# Tuning a minibinder against ribosomal protein uL23

The target was large ribosomal subunit protein uL23 from Lentisphaerota.

Target sequence: MRSAFDIIIAPVVTEKCNALIAEQKYTFKVRTDAEKIEIGRAIEELFKVKVKSVNVLNYQGKAKRAGRSMKTGRRSDWKKAVVTLSEGSIEII

Starting binder: SVATNKRIVRIWFPMMMDMFIHYIKLVVSSKRAARYIIRRIKRMLRRMQREMMREVREAGDDMSEDEVQEILEGYMARGSRYYRRLIKENQ

The predicted pose of the binder on its target:
């Protein structure tokens, strides 16, 4: 059985994502093998809220620009989930 | 911009703190242990937030939003390892 912390990797907060919070939409980086239903349940468990919908987007990992190996591959691909709440809110100061 | 990056940090850490607190209350059965672990996590996250805010101010306009997000994800990984260790040691 997979815990919610194994599914939800981290919140994603950018200026664009911050604007979505007013619409009850919160953005998270999630495991690439996580599905919408699983993501929704994880958010409900972690934040004690009700989820209306989950939209997922897949992103290709970006090449590192560091001065280490010139042939380093990309960072891992990742999945972004935009979670819309129907009840409750995630605490924002 | 510096202003944008400061706002990102001020939003991110409270969200992360809330996530840890709710999860710890869910998985730690001893209320005494949970309070202790939550106190330790809060202290760590506040220290991390102060460190991150300092880095944002020092970097000025040289730090993109993507770089901020990458650094924050590093803090998340460190926080996750720390809370797991605390739970193991106090259960």
């Amino acid at each position: 059985m997979r815990s919610a912390f194994d599914i939800i990797i981290a919140p994603v907060v950018t200026e664009k994502c911050n604007a979505l919070i007013a619409e009850q939409k919160y953005t998270f980086k999630v495991r690439t093998d996580a599905e919408k239903i699983e993501i929704g349940r994880a958010i409900e468990e972690l934040f004690k809220v009700k989820v209306k919908s989950v939209n997922v987007l897949n992103y290709q990992g970006k090449a590192k620009r560091a001065g280490r190996s010139m042939k380093t591959g990309r960072r891992s691909d990742w999945k972004k989930a935009v979670v819309t709440l129907s009840e409750g809110s995630i605490e924002i100061i | 911009s510096v202003a944008t990056n400061k706002r990102i940090v001020r939003i991110w850490f409270p969200m992360m703190m809330d996530m840890f607190i709710h999860y710890i209350k869910l998985v730690v059965s001893s209320k005494r242990a949970a309070r202790y672990i939550i106190r330790r996590i809060k202290r760590m996250l506040r220290r991390m937030q102060r460190e991150m805010m300092r880095e944002v101010r020092e970097a000025g306009d040289d730090m993109s939003e993507d770089e901020v997000q990458e650094i924050l994800e590093g803090y998340m990984a460190r926080g996750s390892r720390y809370y797991r260790r605390l739970i193991k040691e106090n259960q």

All structures and binding effects were predicted by computer, and none was measured.

## Round 1: R7K, E65Y, R84M

The predicted effect of R7K, E65Y and R84M was much weaker binding. In the parent sequence, binder Arg7 and Arg84 formed salt bridges with target Glu15 and Asp6, respectively, while Glu65 grazed target Thr14 and Glu15. Disrupted charge pairing may have contributed, but the variant could not be placed reliably, so its contacts were unknown.

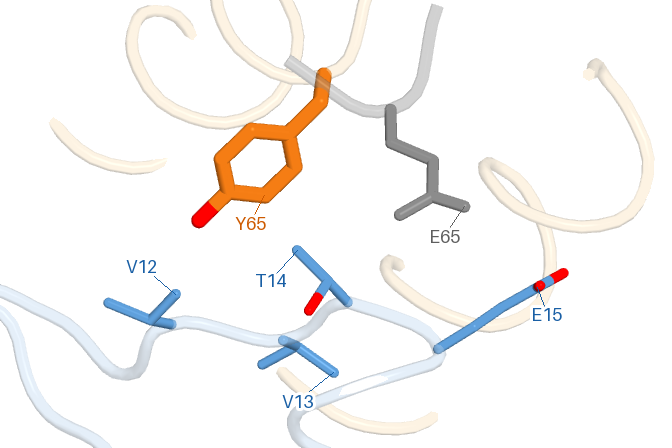
E65Y is shown with the old side chain in gray, the new one in orange, and target Val12, Val13, Thr14 and Glu15 in blue. In every panel, a dashed line is a polar contact in that particular model; the text goes by what most predictions agree on, which may be fewer bonds.

## Round 2: R84V

With R84V alone, the modelled interaction suffered. No dependable binding arrangement emerged, but a short, uncharged valine cannot reproduce the salt bridge from binder helix 3 to target Asp6. That pairing probably helped anchor the binder.

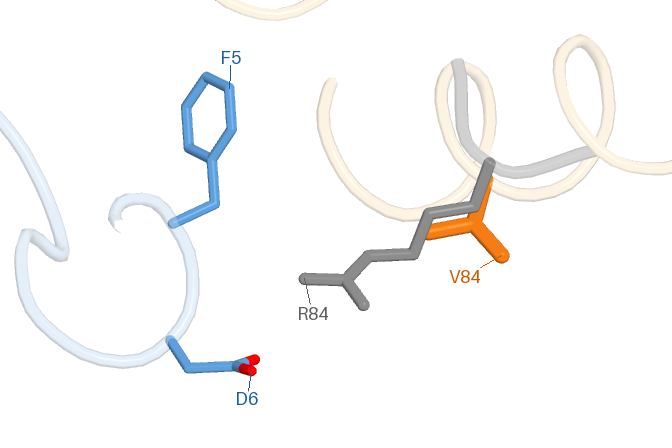
R84V is shown with target Phe5 and Asp6.

## Round 3: I8T

The computed effect of I8T, judged against the parent sequence, was roughly neutral. On binder helix 1, isoleucine had touched target Val13 and Thr14, whereas the smaller threonine reached only Val13. The Thr14 contact seemed dispensable, and the parent sequence was retained.

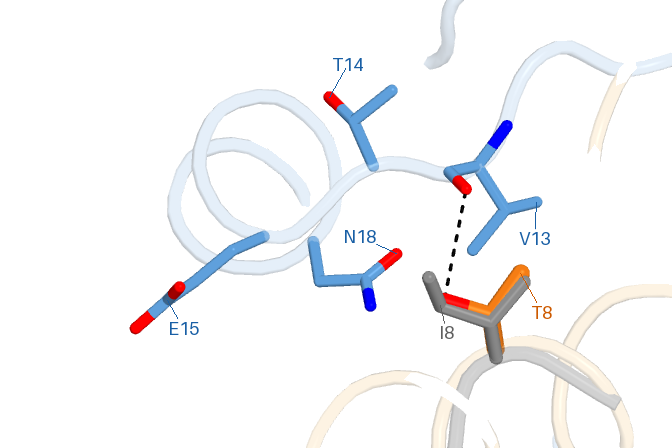
I8T is shown with target Val13, Thr14, Glu15 and Asn18.

## Round 4: M19Y, H22Y, Q69Y

The variant with M19Y, H22Y and Q69Y was predicted to perform far worse than the parent sequence. Binder Met19 had nestled among target Phe5, Ile8, Leu46 and Phe47, His22 had rested on target Leu46 and Lys48, and Gln69 had hydrogen-bonded to the target's Pro11 backbone. Bulky tyrosines may have crowded these sites, although the variant's placement was too uncertain to tell.

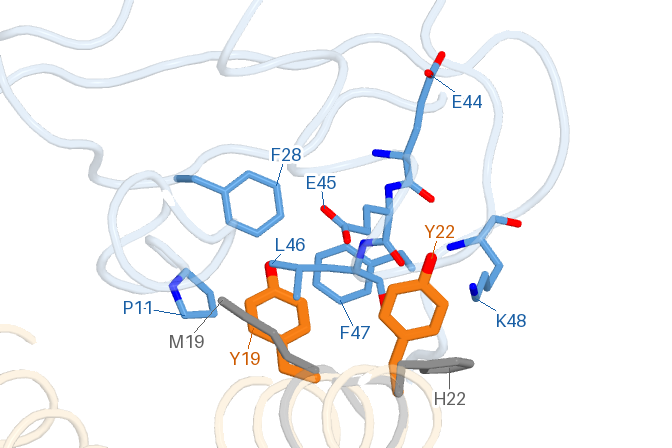
M19Y and H22Y are overlaid on the earlier design's pose, with target residues including Pro11, Phe28, Leu46, Phe47 and Lys48.

## Round 5: M19W

Introducing M19W gave a decline in predicted binding. Again there was no trustworthy complex to inspect. This single replacement suggested that the hydrophobic patch around target Phe5 and Phe47 accommodated flexible methionine more readily than a large, rigid ring.

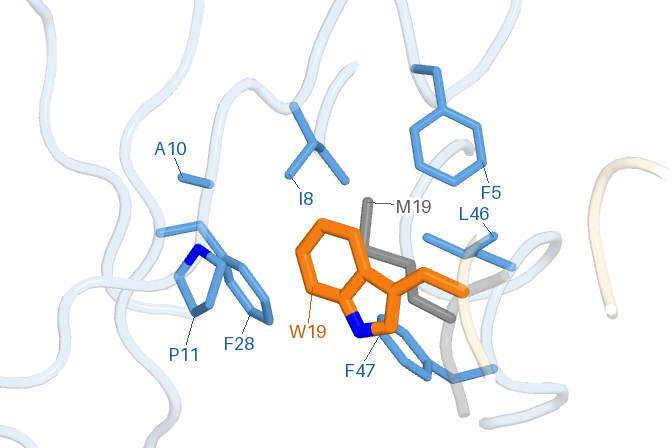
M19W is shown with target residues including Phe5, Ile8, Leu46 and Phe47.

## Round 6: R7A, F20Y, R84G

The expected effect of R7A, F20Y and R84G was weaker binding. The binder lost the arginines that paired with target Glu15 and Asp6, and gained a hydroxyl on the ring facing target Phe5. Glycine can also destabilize a helix. With no reliable placement, these remained possible causes, though the result agreed with round 2 on Arg84.

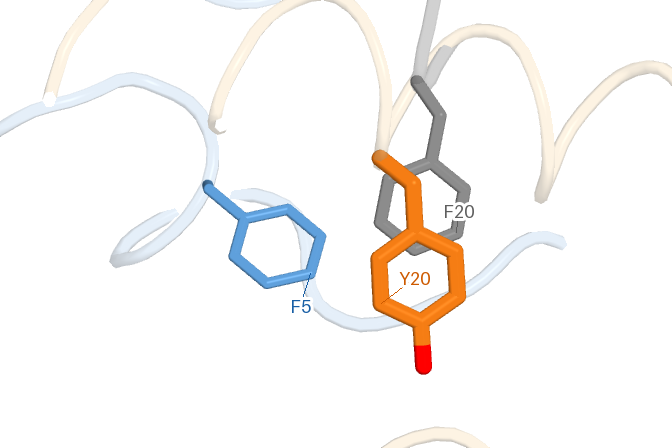
F20Y is shown with target Phe5.

## Round 7: W12I, P14Y, E73D

With W12I, P14Y and E73D, the predicted interaction suffered. Binder Trp12 had covered target Pro11 and Val13 and hydrogen-bonded to the Pro11 backbone. Binder Pro14 had touched target Ile93, and Glu73 had paired with target Lys29. The shorter isoleucine and aspartate may have lacked reach, but the new contacts could not be established.

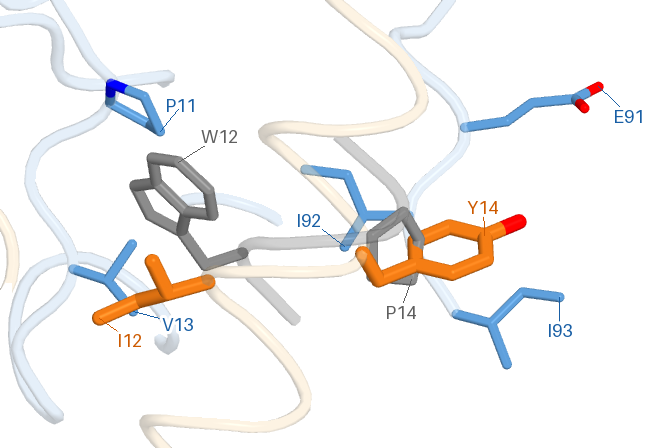
P14Y and W12I are shown with target Pro11, Val13, Glu91, Ile92 and Ile93.

## Round 8: W12F, H22N, S80K

Judged against the parent sequence, the computed effect of W12F, H22N and S80K was a large improvement. Binder Phe12 gave up tryptophan's hydrogen bond but stayed against target Pro11 and Val13. Binder Asn22 kept the contacts with target Leu46 and Lys48 and added a hydrogen bond to the Leu46 backbone.

On binder helix 3, Ser80 had lacked a lasting partner. Lys80 lay against target Phe5 and hydrogen-bonded to the backbone of target Phe5, Ile8 and Ile9. Lysine's long chain and charged tip suit exposed carbonyl oxygens, so the new backbone bonds plausibly outweighed some packing lost elsewhere. No replacement was isolated, and all three entered the parent sequence.

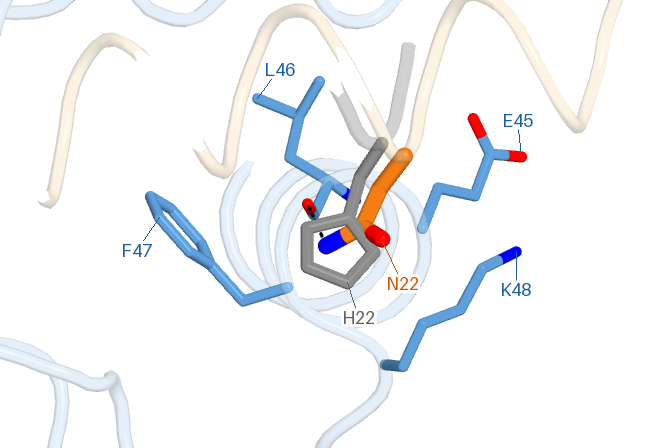
H22N is shown with target Glu45, Leu46, Phe47 and Lys48.

## Round 9: E73K

The E73K variant performed worse than the parent sequence in the predictions. The salt bridge from binder Glu73 to target Lys29 gave way to neighbouring positive charges, probably turning attraction into repulsion. Binder Gln69 also lost its hydrogen bond to the target's Pro11 backbone.

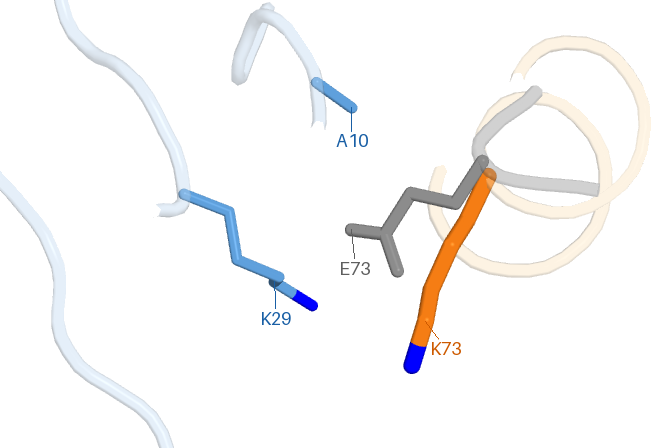
E73K is shown with target Ala10 and Lys29.

## Round 10: P14R

Introducing P14R brought an improvement in predicted binding. Proline had only skimmed target Glu91 and Ile92, while arginine lay against both and hydrogen-bonded to the Glu91 backbone. Its reach apparently suited this loop, and removing proline may also have steadied binder helix 1. R14 was carried forward.

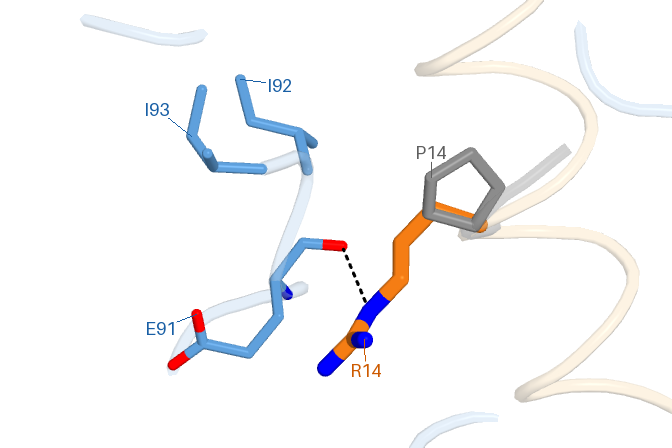
P14R is shown with target Glu91, Ile92 and Ile93.

## Round 11: R14K, F20M, K42R

R14K, F20M and K42R were expected to leave binding about as strong as before. Binder Lys14 exchanged the backbone hydrogen bond for a salt bridge with target Glu91, perhaps an even trade. Binder Met20 still covered target Phe5, and position 42 on helix 2 made no persistent target contact with either residue. The parent sequence stayed unchanged.

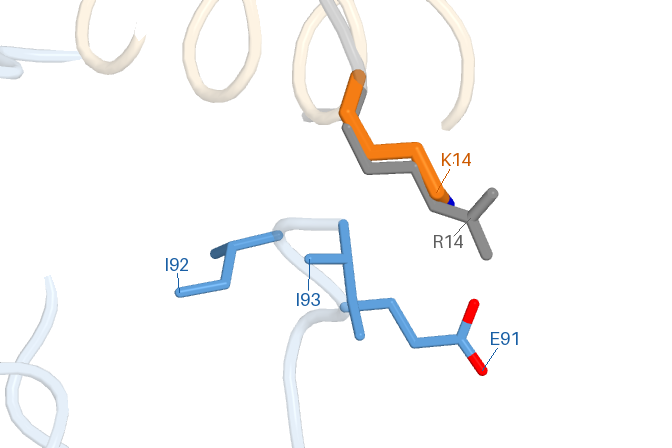
R14K is shown with target Glu91, Ile92 and Ile93.

## Round 12: I11V, E65K, M76V

The modelled interaction suffered with I11V, E65K and M76V. Binder Val11 still touched target Val13 and Ile92. Binder Lys65 replaced a like-charge encounter with a salt bridge to target Glu15, but lost the hydrogen bond to that residue's backbone. Binder Val76 scarcely reached target Ala10, where methionine had packed, and Met19 lost contact with target Ile8 and Pro11. Looser packing may have outweighed the better charge match.

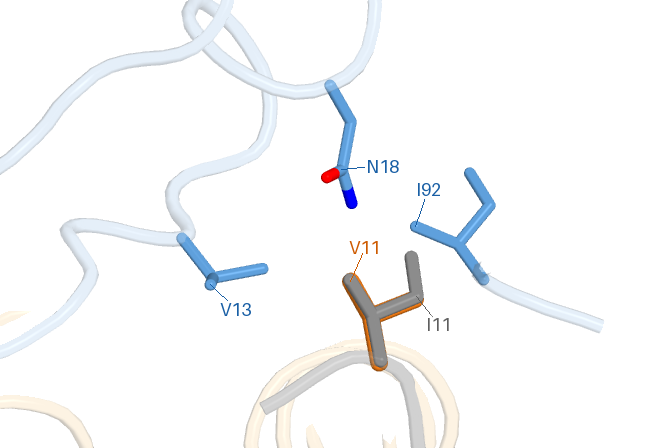
I11V is shown with target Val13, Asn18 and Ile92.

## Round 13: F12L, F20Y, Y83M

Relative to the parent sequence, the effect of F12L, F20Y and Y83M was a reduction in computed binding. Binder Phe12 had spanned target Ala10, Pro11 and Val13, whereas leucine missed Ala10. Binder Tyr20 and Met83 both maintained contact with target Phe5, but Met19 and Tyr23 lost target Pro11 and Ala4, respectively. Reduced hydrophobic coverage was a plausible cause, though it could not be assigned to one replacement.

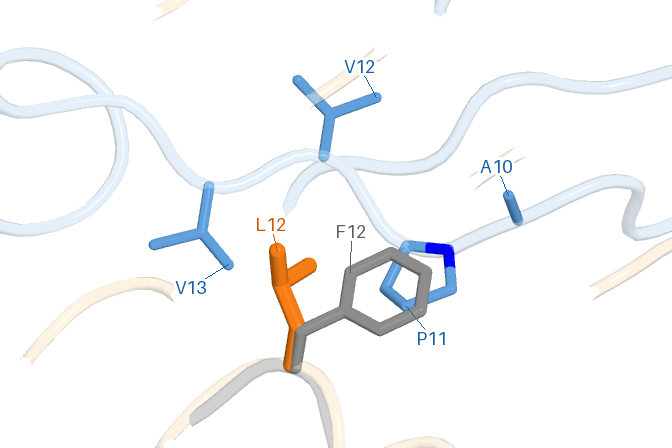
F12L is shown with target Ala10, Pro11, Val12 and Val13.

## Round 14: I11M, E65A, K80E

The variant with I11M, E65A and K80E was predicted to perform far worse than the parent sequence. Binder Met11 added contacts with target Asn18 and Ile21, but Ala65 let go of target Glu15. Binder Glu80 still touched target Phe5 while losing lysine's backbone hydrogen bonds. A carboxylate cannot donate such bonds to carbonyl oxygens, which made K80E a strong suspect, although it was not tested alone.

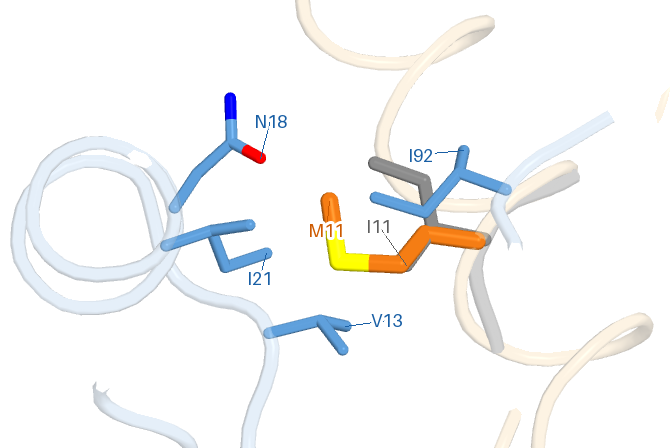
I11M is shown with target Val13, Asn18, Ile21 and Ile92.

## Round 15: I8M, I11V, D18I

Introducing I8M, I11V and D18I yielded an improvement in modelled binding. Binder Met8 reached target Thr14 as well as Val13, Val11 preserved its contacts, and Met15 gained one with target Ile92. Binder Ile18 presented a hydrocarbon surface to target Phe47, presumably a better match than charged aspartate. Since I11V had also appeared in the losing variant of round 12, its own contribution remained unclear. All three replacements joined the parent sequence.

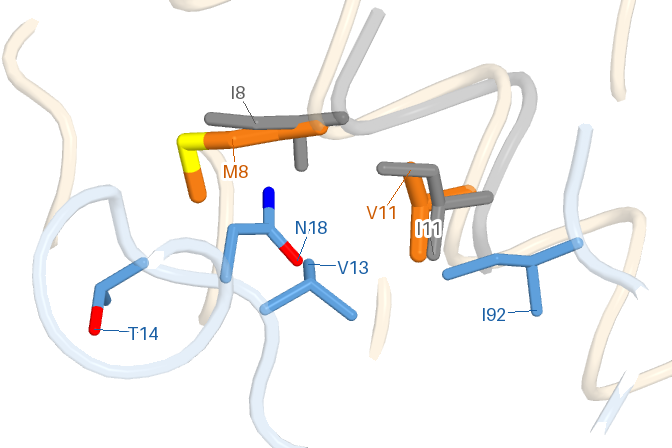
I11V and I8M are shown with target Val13, Thr14, Asn18 and Ile92.

## Round 16: R14E, Y23L, E65K

The predicted effect of R14E, Y23L and E65K was weaker binding. Binder Glu14 lost the hydrogen bond to the target's Glu91 backbone. Binder Leu23 stayed against target Phe5 and Leu46 but lacked tyrosine's hydrogen bond to Ser3. Binder Lys65 again traded a backbone bond for a salt bridge with target Glu15, which apparently could not offset the combined losses.

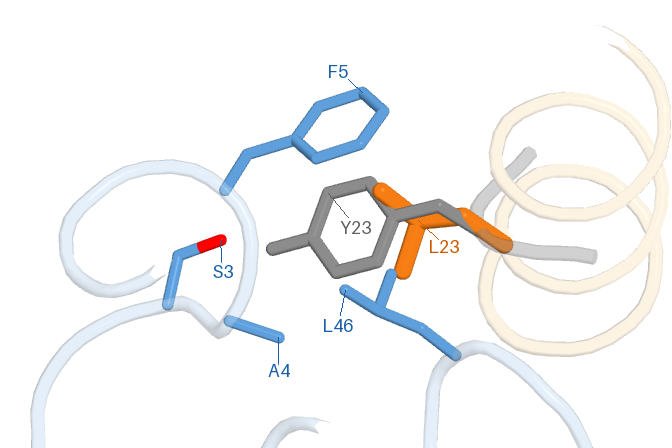
Y23L is shown with target Ser3, Ala4, Phe5 and Leu46.

## The best design and what the target favored

The best design came from round 15 and was predicted to bind far better than the start. It carried I8M, I11V, W12F, P14R, D18I, H22N and S80K.

Final binder: SVATNKRMVRVFFRMMMIMFINYIKLVVSSKRAARYIIRRIKRMLRRMQREMMREVREAGDDMSEDEVQEILEGYMARGKRYYRRLIKENQ

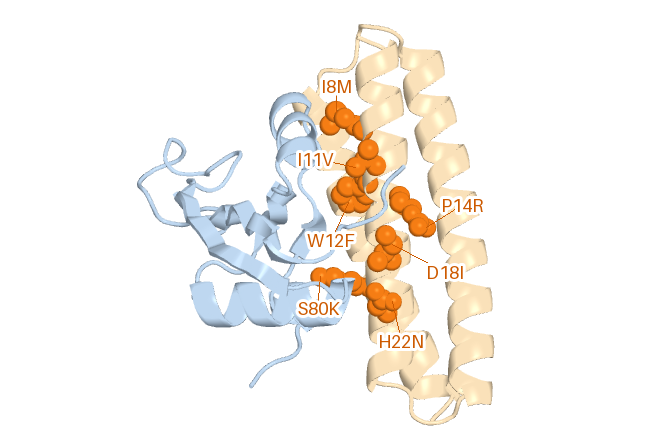
The final complex is shown with the target in pale blue, the binder in pale orange, and side chains that differ from the start as orange spheres.

Along binder helix 1, the predictions favored a hydrophobic face. Met8, Val11 and Phe12 gathered around target Val13, while Met15, Ile18 and Met19 met target Phe47. Binder Phe20 and Tyr23, joined by Tyr83 from helix 3, covered target Phe5. Threonine at binder position 8 was tolerated, as was methionine at 20 in a combined variant.

Around that face, the favored designs offered hydrogen bonds to the target backbone: binder Arg14 to Glu91, Asn22 to Leu46, Gln69 to Pro11 and Val13, and Lys80 to Phe5, Ile8 and Ile9. Single replacements gave the clearest support for arginine over proline at binder position 14, an acid at 73 facing target Lys29, and arginine at 84 facing target Asp6.

The predictions argued against a bulky aromatic at binder position 19, a positive charge at 73 and removal of Arg84. More tentatively, since these changes came in groups, they disfavored acids at 14 or 80, smaller aliphatic residues at 12, 23 or 76, and giving up Glu65 merely to improve a charge match.